# Nanobody substitutions at a helical face of ribosome hibernation promoting factor

A binder at this site must cover exposed aromatic side chains while accommodating the acidic and basic groups around them. Burying a nonpolar surface is generally favorable, but burying a charge without a partner is costly. The target is ribosome hibernation promoting factor from the FCB group of bacteria, possibly a single domain of it, and the binder is a 122-residue nanobody. All structures and outcomes here come from computation, so effects on binding are predictions rather than measurements.

Target sequence: MNINITSRHFRADEALKSYAETKISRLGKFFDGVVNCDVIFSPDHSKSNGSHKLVEIKLAVYNKILTAQETTDDYFKGIDKAVDKLEMQLKKFKEKLHHE

Starting nanobody: QVQLQESGGGLVQAGGSLRLSCAASGNTSSIRIMGWYRQAPGKEREFVAGIDTDGIAFYADSVKGRFTISRDNAKNTVYLQMNSLKPEDTAVYYCAVVTYDSTTPGGEFDYWGQGTQVTVSS

A model of the two together, with the target as the first chain:
Amino acid sequence: MNINITSRHFRADEALKSYAETKISRLGKFFDGVVNCDVIFSPDHSKSNGSHKLVEIKLAVYNKILTAQETTDDYFKGIDKAVDKLEMQLKKFKEKLHHE
Amino acid sequence: QVQLQESGGGLVQAGGSLRLSCAASGNTSSIRIMGWYRQAPGKEREFVAGIDTDGIAFYADSVKGRFTISRDNAKNTVYLQMNSLKPEDTAVYYCAVVTYDSTTPGGEFDYWGQGTQVTVSS
Repeated sequence: MNINITSRHFRADEALKSYAETKISRLGKFFDGVVNCDVIFSPDHSKSNGSHKLVEIKLAVYNKILTAQETTDDYFKGIDKAVDKLEMQLKKFKEKLHHE
Repeated sequence: QVQLQESGGGLVQAGGSLRLSCAASGNTSSIRIMGWYRQAPGKEREFVAGIDTDGIAFYADSVKGRFTISRDNAKNTVYLQMNSLKPEDTAVYYCAVVTYDSTTPGGEFDYWGQGTQVTVSS
């Protein structure tokens, strides 16, 4: 699986990149159909509650794109939440394949 | 709000091992990630290893396979086992944490220890 990480309007620290890669790679171990992953970190001021850090993760799985977005007060927290959402989507996708 | 105390640094021969410890105190329930950075003379500070509250460890490429990070949640302590040490590992090692209420842009660590010197001789 190829993992591409983009940070917009700031320089992402190696720890943040390494954490994202580690958490996403663990998803790929449970489902071998994942080909590519794009991760975007960006400031997001659309929320009024101080949650201004967007994490967006897009997984290419066979011929589909699975997407999760989380805006939180901490990029590490956003990774955790987005990965949890993608894990749920992958489980549902895997179940569909087994019934077909 | 979080205070960090490192220990375990010292002088070791190349190929040797050291174990660093970092105890956290204060608002430890806010800690999301504990980790280590290092800074060699004349170089920028660089990430070494981190571990989240679920025990998921992550590493810089330069230390993968040689260093192991672990966490004792009951003691609010993180450990760095450093094996197969090289002269290039010589640096001041800093314990650092990310908290739930981080305000730093870029996902940087919020609180830092004073550092412990690791020197690897050939």

Numbering is sequential along each chain rather than by an antibody scheme. Every substitution is in the binder, and target residues are labeled as such. Each step modifies the best design so far, called the baseline, and is compared with it.

## CDR3 at the edge of the site

Step 1 introduces T99S/G106D in CDR3. T99 grazes target D74, and G106 lies loosely against target F10, A12, D13, L16 and Y75. In silico, the pair performs on par with the baseline and is not kept. S99 has no lasting contact, while D106 forms a salt bridge with target K53 and packs against target Y75. The cost of desolvating these charges may offset their attraction.

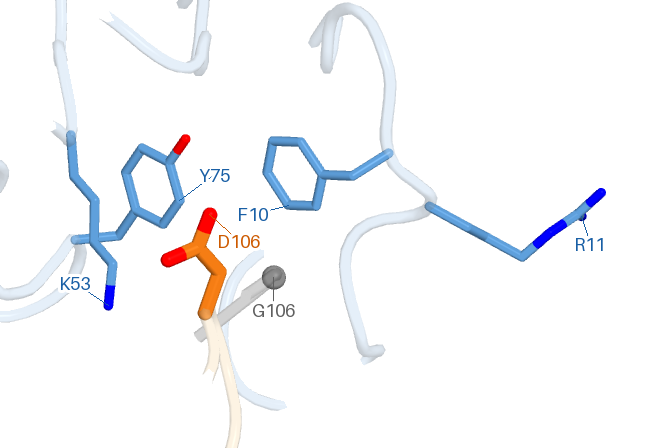
G106D near target F10, R11, K53 and Y75, with the old side chain in gray, the new one in orange and target residues in blue. The close-ups each come from a single predicted structure, whose polar contacts are dashed; some don't hold up in repeat predictions, and the text doesn't count them.

Step 2, F109A, removes a CDR3 ring that rests on target A15. The variant matches the baseline in silico and is set aside. A109 no longer reaches the target; elsewhere, binder S102 gains a backbone hydrogen bond with target K53, and binder D52 loses its salt bridge to target K23. Neither the ring nor that bridge appears essential.

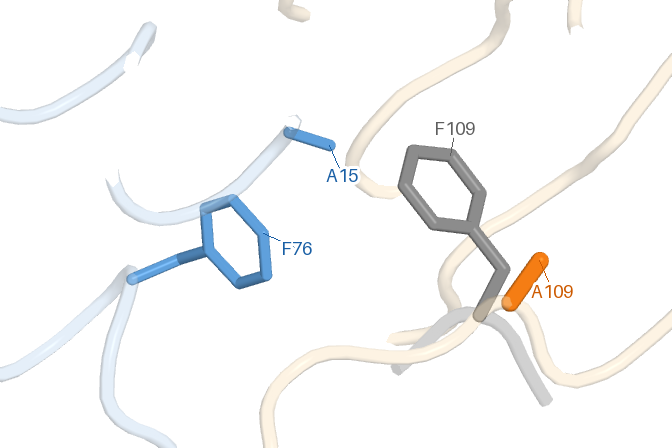
F109A with target A15 and F76.

## The surface around target Y19 and F76

In step 3, I33M changes a CDR1 residue that packs against target Y19 and F76. It underperforms the baseline in silico. Methionine touches the same rings, so the contacts alone do not explain the decline. A compact, branched isoleucine may fit them better than a long, flexible chain.

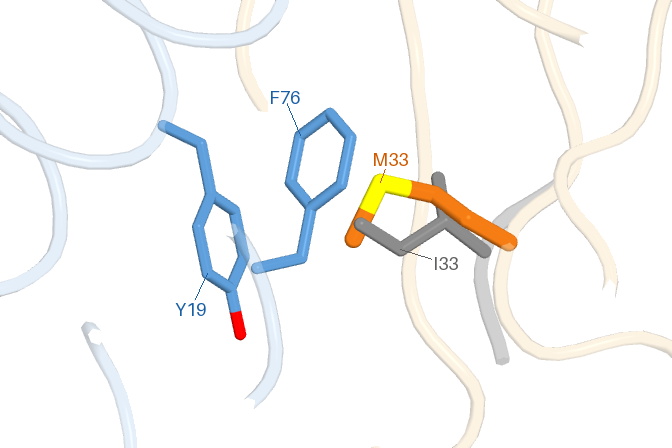
I33M beside target Y19 and F76.

Step 4 combines D52E/F109Y. D52, in CDR2, hydrogen-bonds to and packs against target Y19 and pairs with target K23, while F109 contacts target A15. The baseline outperforms this variant by a wide margin in silico, and the complex can no longer be modeled reliably. Glutamate's extra length may misplace the carboxylate, although the tyrosine could also be responsible.

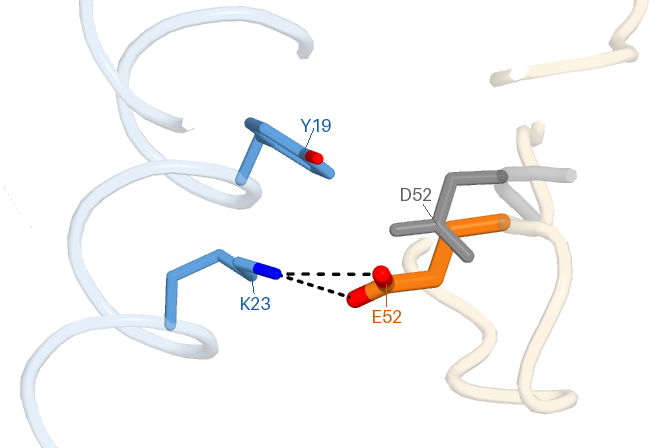
D52E with target Y19 and K23.

I33R/T99V, in step 5, replaces the isoleucine on target Y19 and F76 and the threonine near target D74. The pair underperforms severely in silico, with no dependable binding orientation. A long, charged arginine plausibly suits the aromatic patch poorly, but its effect cannot be separated from that of the valine.

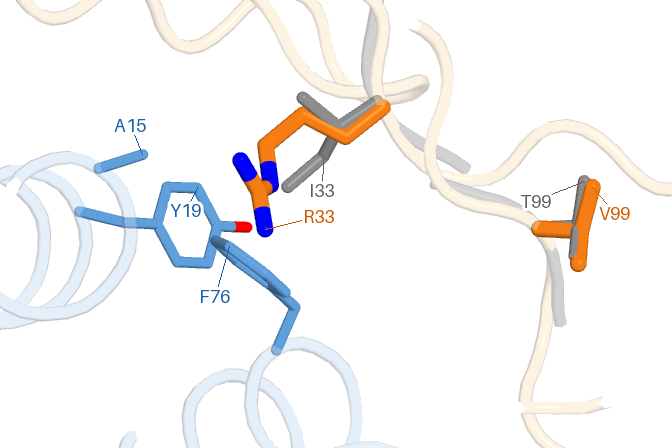
I33R/T99V overlaid on the baseline pose, with target A15, Y19 and F76.

Step 6 adds a hydroxyl group through F58Y. F58, in CDR2, lies along a target helix against A15, S18, Y19 and T22. In silico, the variant greatly underperforms. Y58 retains all these neighbors, leaving the loss without an evident cause; the site may have little room for anything beyond the plain ring.

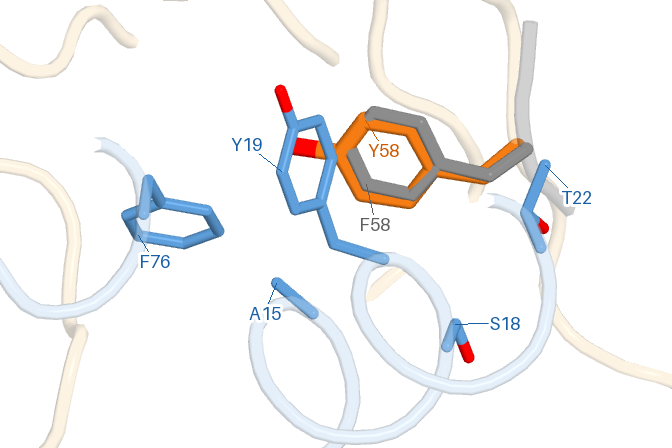
F58Y against target A15, S18, Y19, T22 and F76.

Step 7 makes E108F/F109I in CDR3, where E108 has no persistent target contact and F109 touches target A15. This combination also underperforms heavily in silico, and its placement is uncertain. Since alanine is tolerated at 109, losing that ring is an unlikely explanation by itself. Either new side chain could disturb the loop.

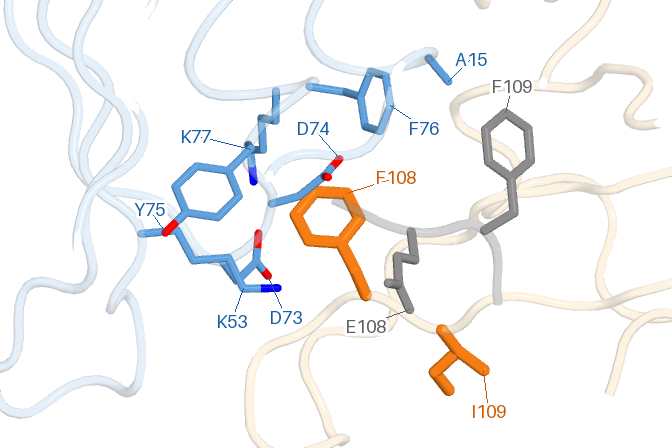
E108F/F109I overlaid on the baseline pose, near target A15, K53 and D73 through K77.

For step 8, I33L/F58Y alters both the isoleucine on target Y19 and F76 and the ring along the target helix. The baseline far outperforms it in silico. No reliable complex emerges. F58Y alone causes a large decline, so this result says little about leucine at 33.

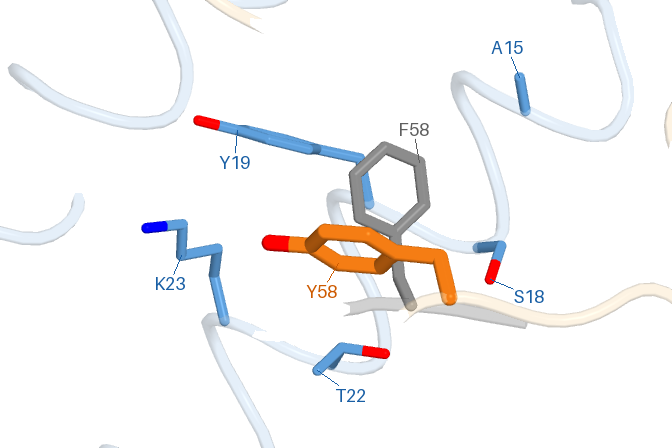
F58Y with target A15, S18, Y19, T22 and K23.

## CDR3 near target L16 and CDR2 along the helix

Step 9, G107M, places a long side chain where glycine lightly contacts target L16, Y75 and F76. Performance in silico is essentially unchanged, and the baseline stands. M107 only brushes target K53. Binder E108 gains a salt bridge with that lysine as binder T104 loses its backbone hydrogen bond to it, suggesting that the loop trades one contact for another.

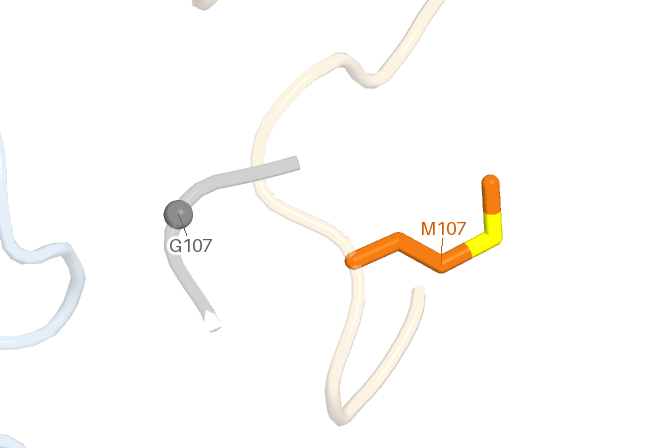
G107M with the earlier binder overlaid on the new pose and no target residue close enough to draw.

With F58W, step 10 enlarges the ring that covers target A15, S18, Y19 and T22. The variant underperforms sharply in silico and has no well-defined position on the target. The indole may be too bulky to sit against the helix.

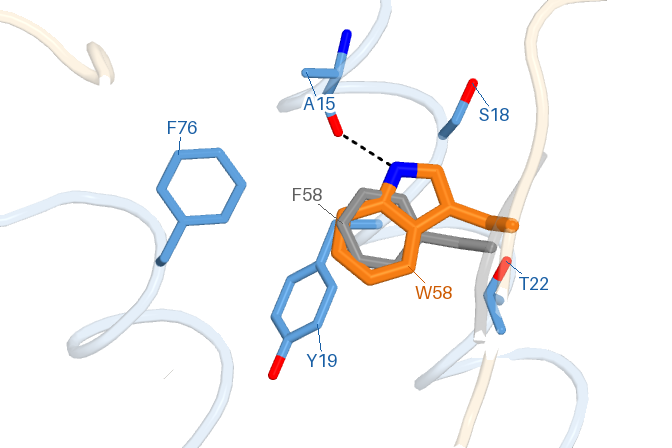
F58W with target A15, S18, Y19, T22 and F76.

Step 11 tests D52Y/F109Y, replacing the aspartate that engages target Y19 and K23 and the ring on target A15. In silico, it underperforms by a large margin, again without a trustworthy complex. Tyrosine at 52 removes the charge and adds bulk, but F109Y is shared with step 4 and could contribute to both results.

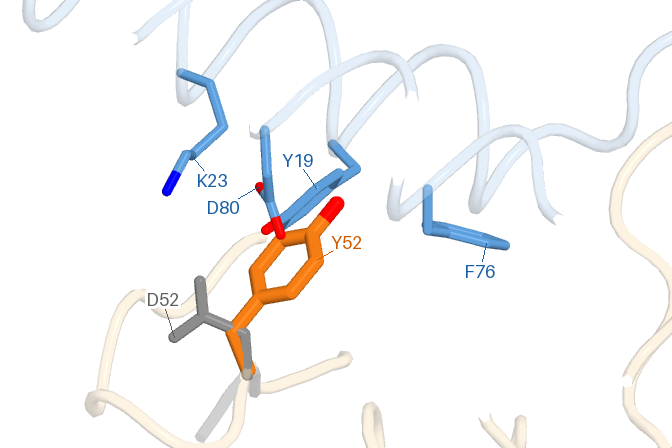
D52Y overlaid on the baseline pose, with target Y19, K23, F76 and D80.

Step 12 pairs D52L/I56T in CDR2. D52 makes its polar contacts with target Y19 and K23, and I56 packs against target R26. The baseline strongly outperforms this pair in silico. L52 still touches target Y19 but has neither the hydrogen bond nor the salt bridge, and T56 scarcely reaches target R26. Binder I33 and V98 also lose their packing on target Y19 and F76, respectively, which suggests a wider loosening that neither substitution can be assigned alone.

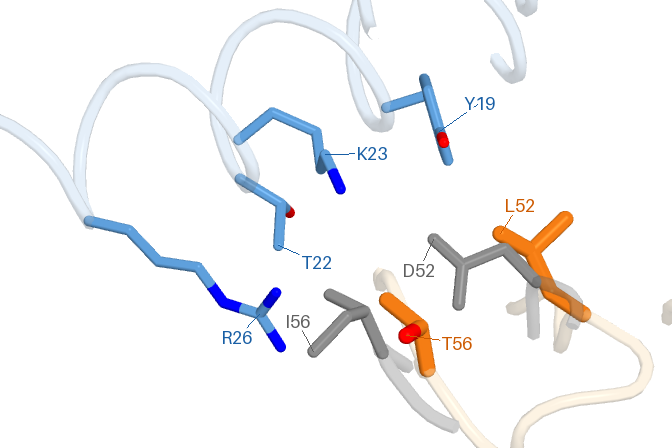
D52L/I56T with target Y19, T22, K23 and R26.

In step 13, F58L puts a smaller, aliphatic group in place of the ring on target A15, S18, Y19 and T22. It underperforms drastically in silico, leaving the binding mode unresolved. Together with the tyrosine and tryptophan results, this suggests that the helix selects for phenylalanine's particular size and shape, beyond hydrophobicity alone.

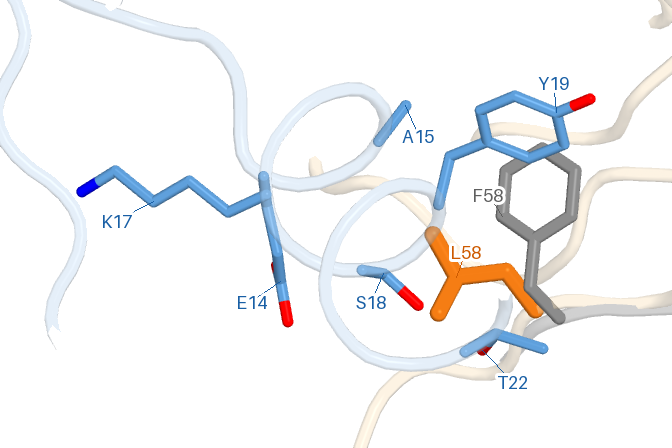
F58L overlaid on the baseline pose, with target E14, A15, K17, S18, Y19 and T22.

## CDR3 beside target K53

Step 14, T103S, trims a residue that only skims target K53. The variant is level with the baseline in silico and is not adopted. Serine keeps the same faint contact, so the methyl group seems to contribute little.

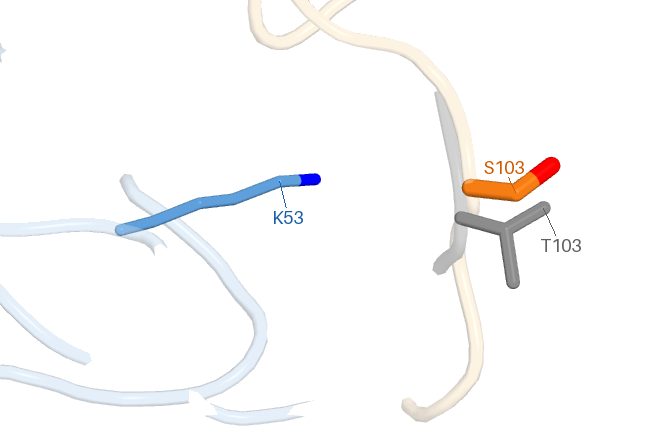
T103S near target K53.

P105E, in step 15, replaces a proline in marginal contact with target K53. It neither outperforms nor underperforms in silico, and the proline stays. E105 passes near target F10, K53 and Y75 without forming a salt bridge. A nearby opposite charge is apparently not enough to help.

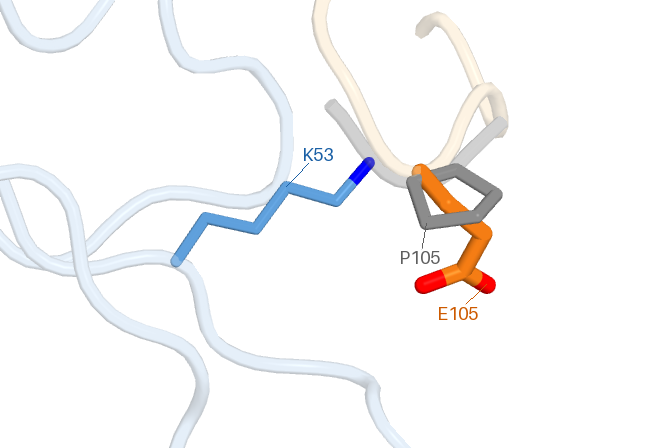
P105E near target K53.

Step 16 introduces S102N, where serine makes glancing contact with target K53 and D73. The variant outperforms the baseline in silico and replaces it. Asparagine extends these light contacts to target D74 and F76. Its longer reach and hydrogen-bonding amide may suit this acidic loop, although such faint contacts explain the gain only in part.

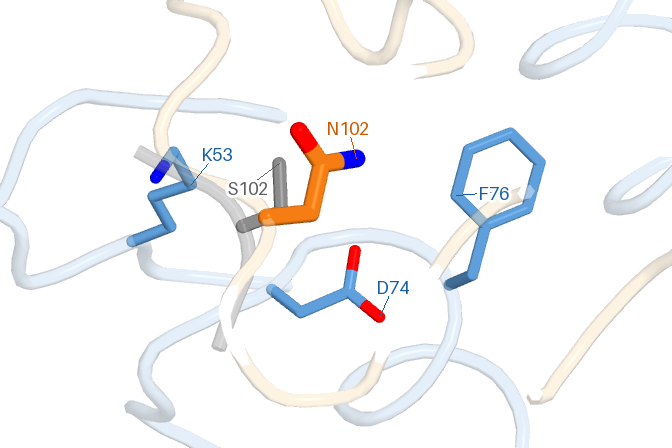
S102N with target K53, D74 and F76.

## Target F76 and the neighboring polar groups

Step 17 applies V98K to the baseline carrying N102. V98, in CDR3, packs against target F76. The two designs perform comparably in silico, so valine is retained. K98 preserves the packing and adds a salt bridge to target D74, while binder D52 loses both its bridge to target K23 and its proximity to the like-charged target D80. These changes may roughly cancel.

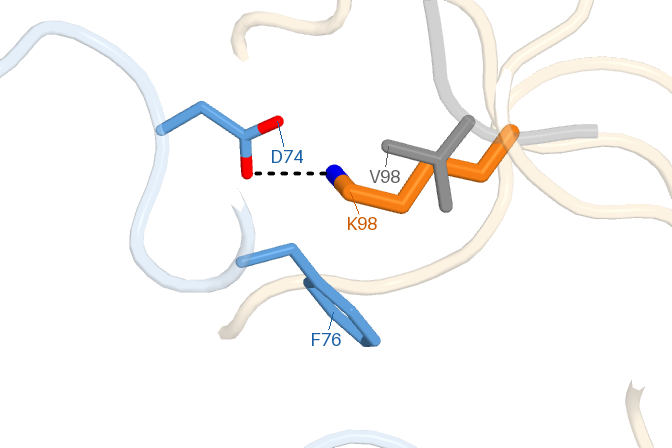
V98K with target D74 and F76.

Step 18 makes D52H/V98I. D52 engages target Y19 and K23 and sits near target D80, while V98 rests on target F76. In silico, the pair underperforms the baseline badly. I98 keeps its packing, but H52 touches target Y19 without the hydrogen bond or the bridge to target K23, and binder I33 loses contact with target Y19. Because the bridge disappears at no net cost in steps 2 and 17, the hydrogen bond and local fit may matter more, though histidine is not tested alone.

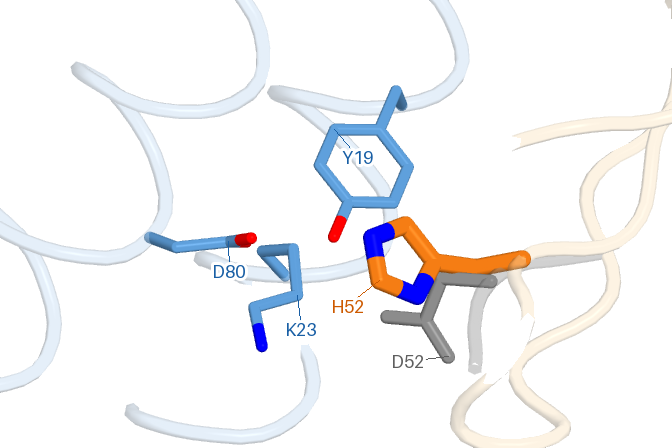
D52H with target Y19, K23 and D80.

Step 19 introduces T104R/G107S. In this baseline, T104 only brushes target K53, and G107 lies loosely against target D13, L16, Y75 and F76. The pair outperforms in silico and becomes the baseline. R104 forms a backbone hydrogen bond with target K53. S107 hydrogen-bonds to the side chain and backbone of target D13 and packs against target L16. Binder G106 loses its backbone bond to target D13, while binder F109 gains packing on target F76 and binder D61 a backbone hydrogen bond with target E14. The loop may be better seated, but neither substitution can take sole credit.

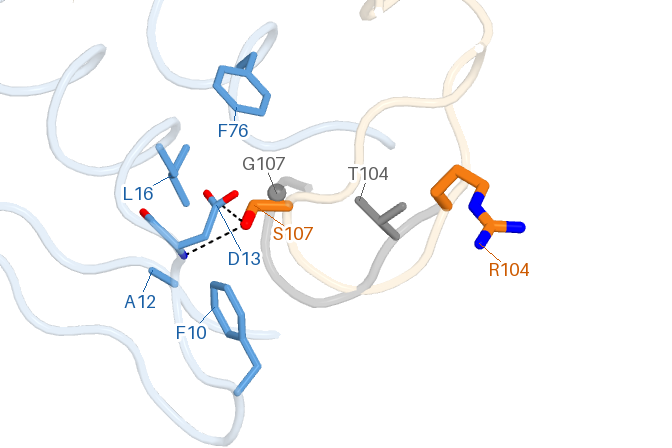
T104R/G107S with target F10, A12, D13, L16 and F76.

## The resulting interface

The best design carries S102N/T104R/G107S and far outperforms the starting nanobody in silico. In its confidently modeled interface, binder N102 hydrogen-bonds to target D74.

Final nanobody: QVQLQESGGGLVQAGGSLRLSCAASGNTSSIRIMGWYRQAPGKEREFVAGIDTDGIAFYADSVKGRFTISRDNAKNTVYLQMNSLKPEDTAVYYCAVVTYDNTRPGSEFDYWGQGTQVTVSS

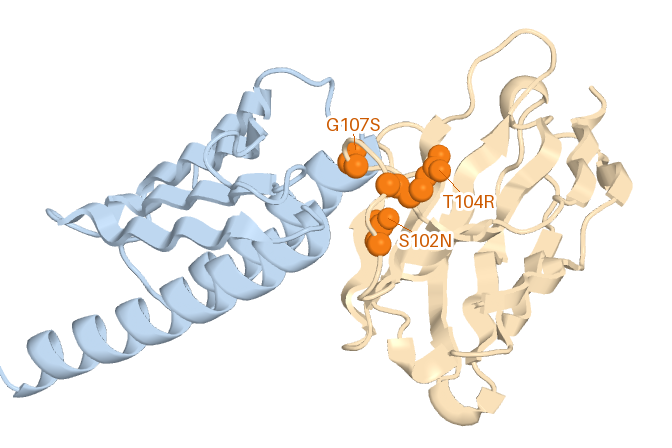
The final complex, with the target in pale blue, the binder in pale orange and the side chains that differ from the start as orange spheres.

## What the predictions favor at this site

The predictions favor a closely fitted core around target Y19. Binder position 58 calls for phenylalanine against the helix, and position 33 prefers isoleucine to methionine against target Y19 and F76. Aspartate is the safest choice at 52, where it hydrogen-bonds to target Y19, although every replacement comes with another substitution. Position 98 packs on target F76 as either valine or lysine. Binder R32, Y37, F47 and I56 support this core through target D80, D13, A15 and R26, respectively, but none is tested alone.

The predicted gains come from polar residues in CDR3: asparagine at 102 near target D74, and arginine at 104 together with serine at 107, beside target K53 and D13. Positions 103 and 105 tolerate the substitutions tried. The models argue against resizing F58 or adding a hydroxyl to it, against disturbing the packing around target Y19, and against counting on an added salt bridge alone to improve binding.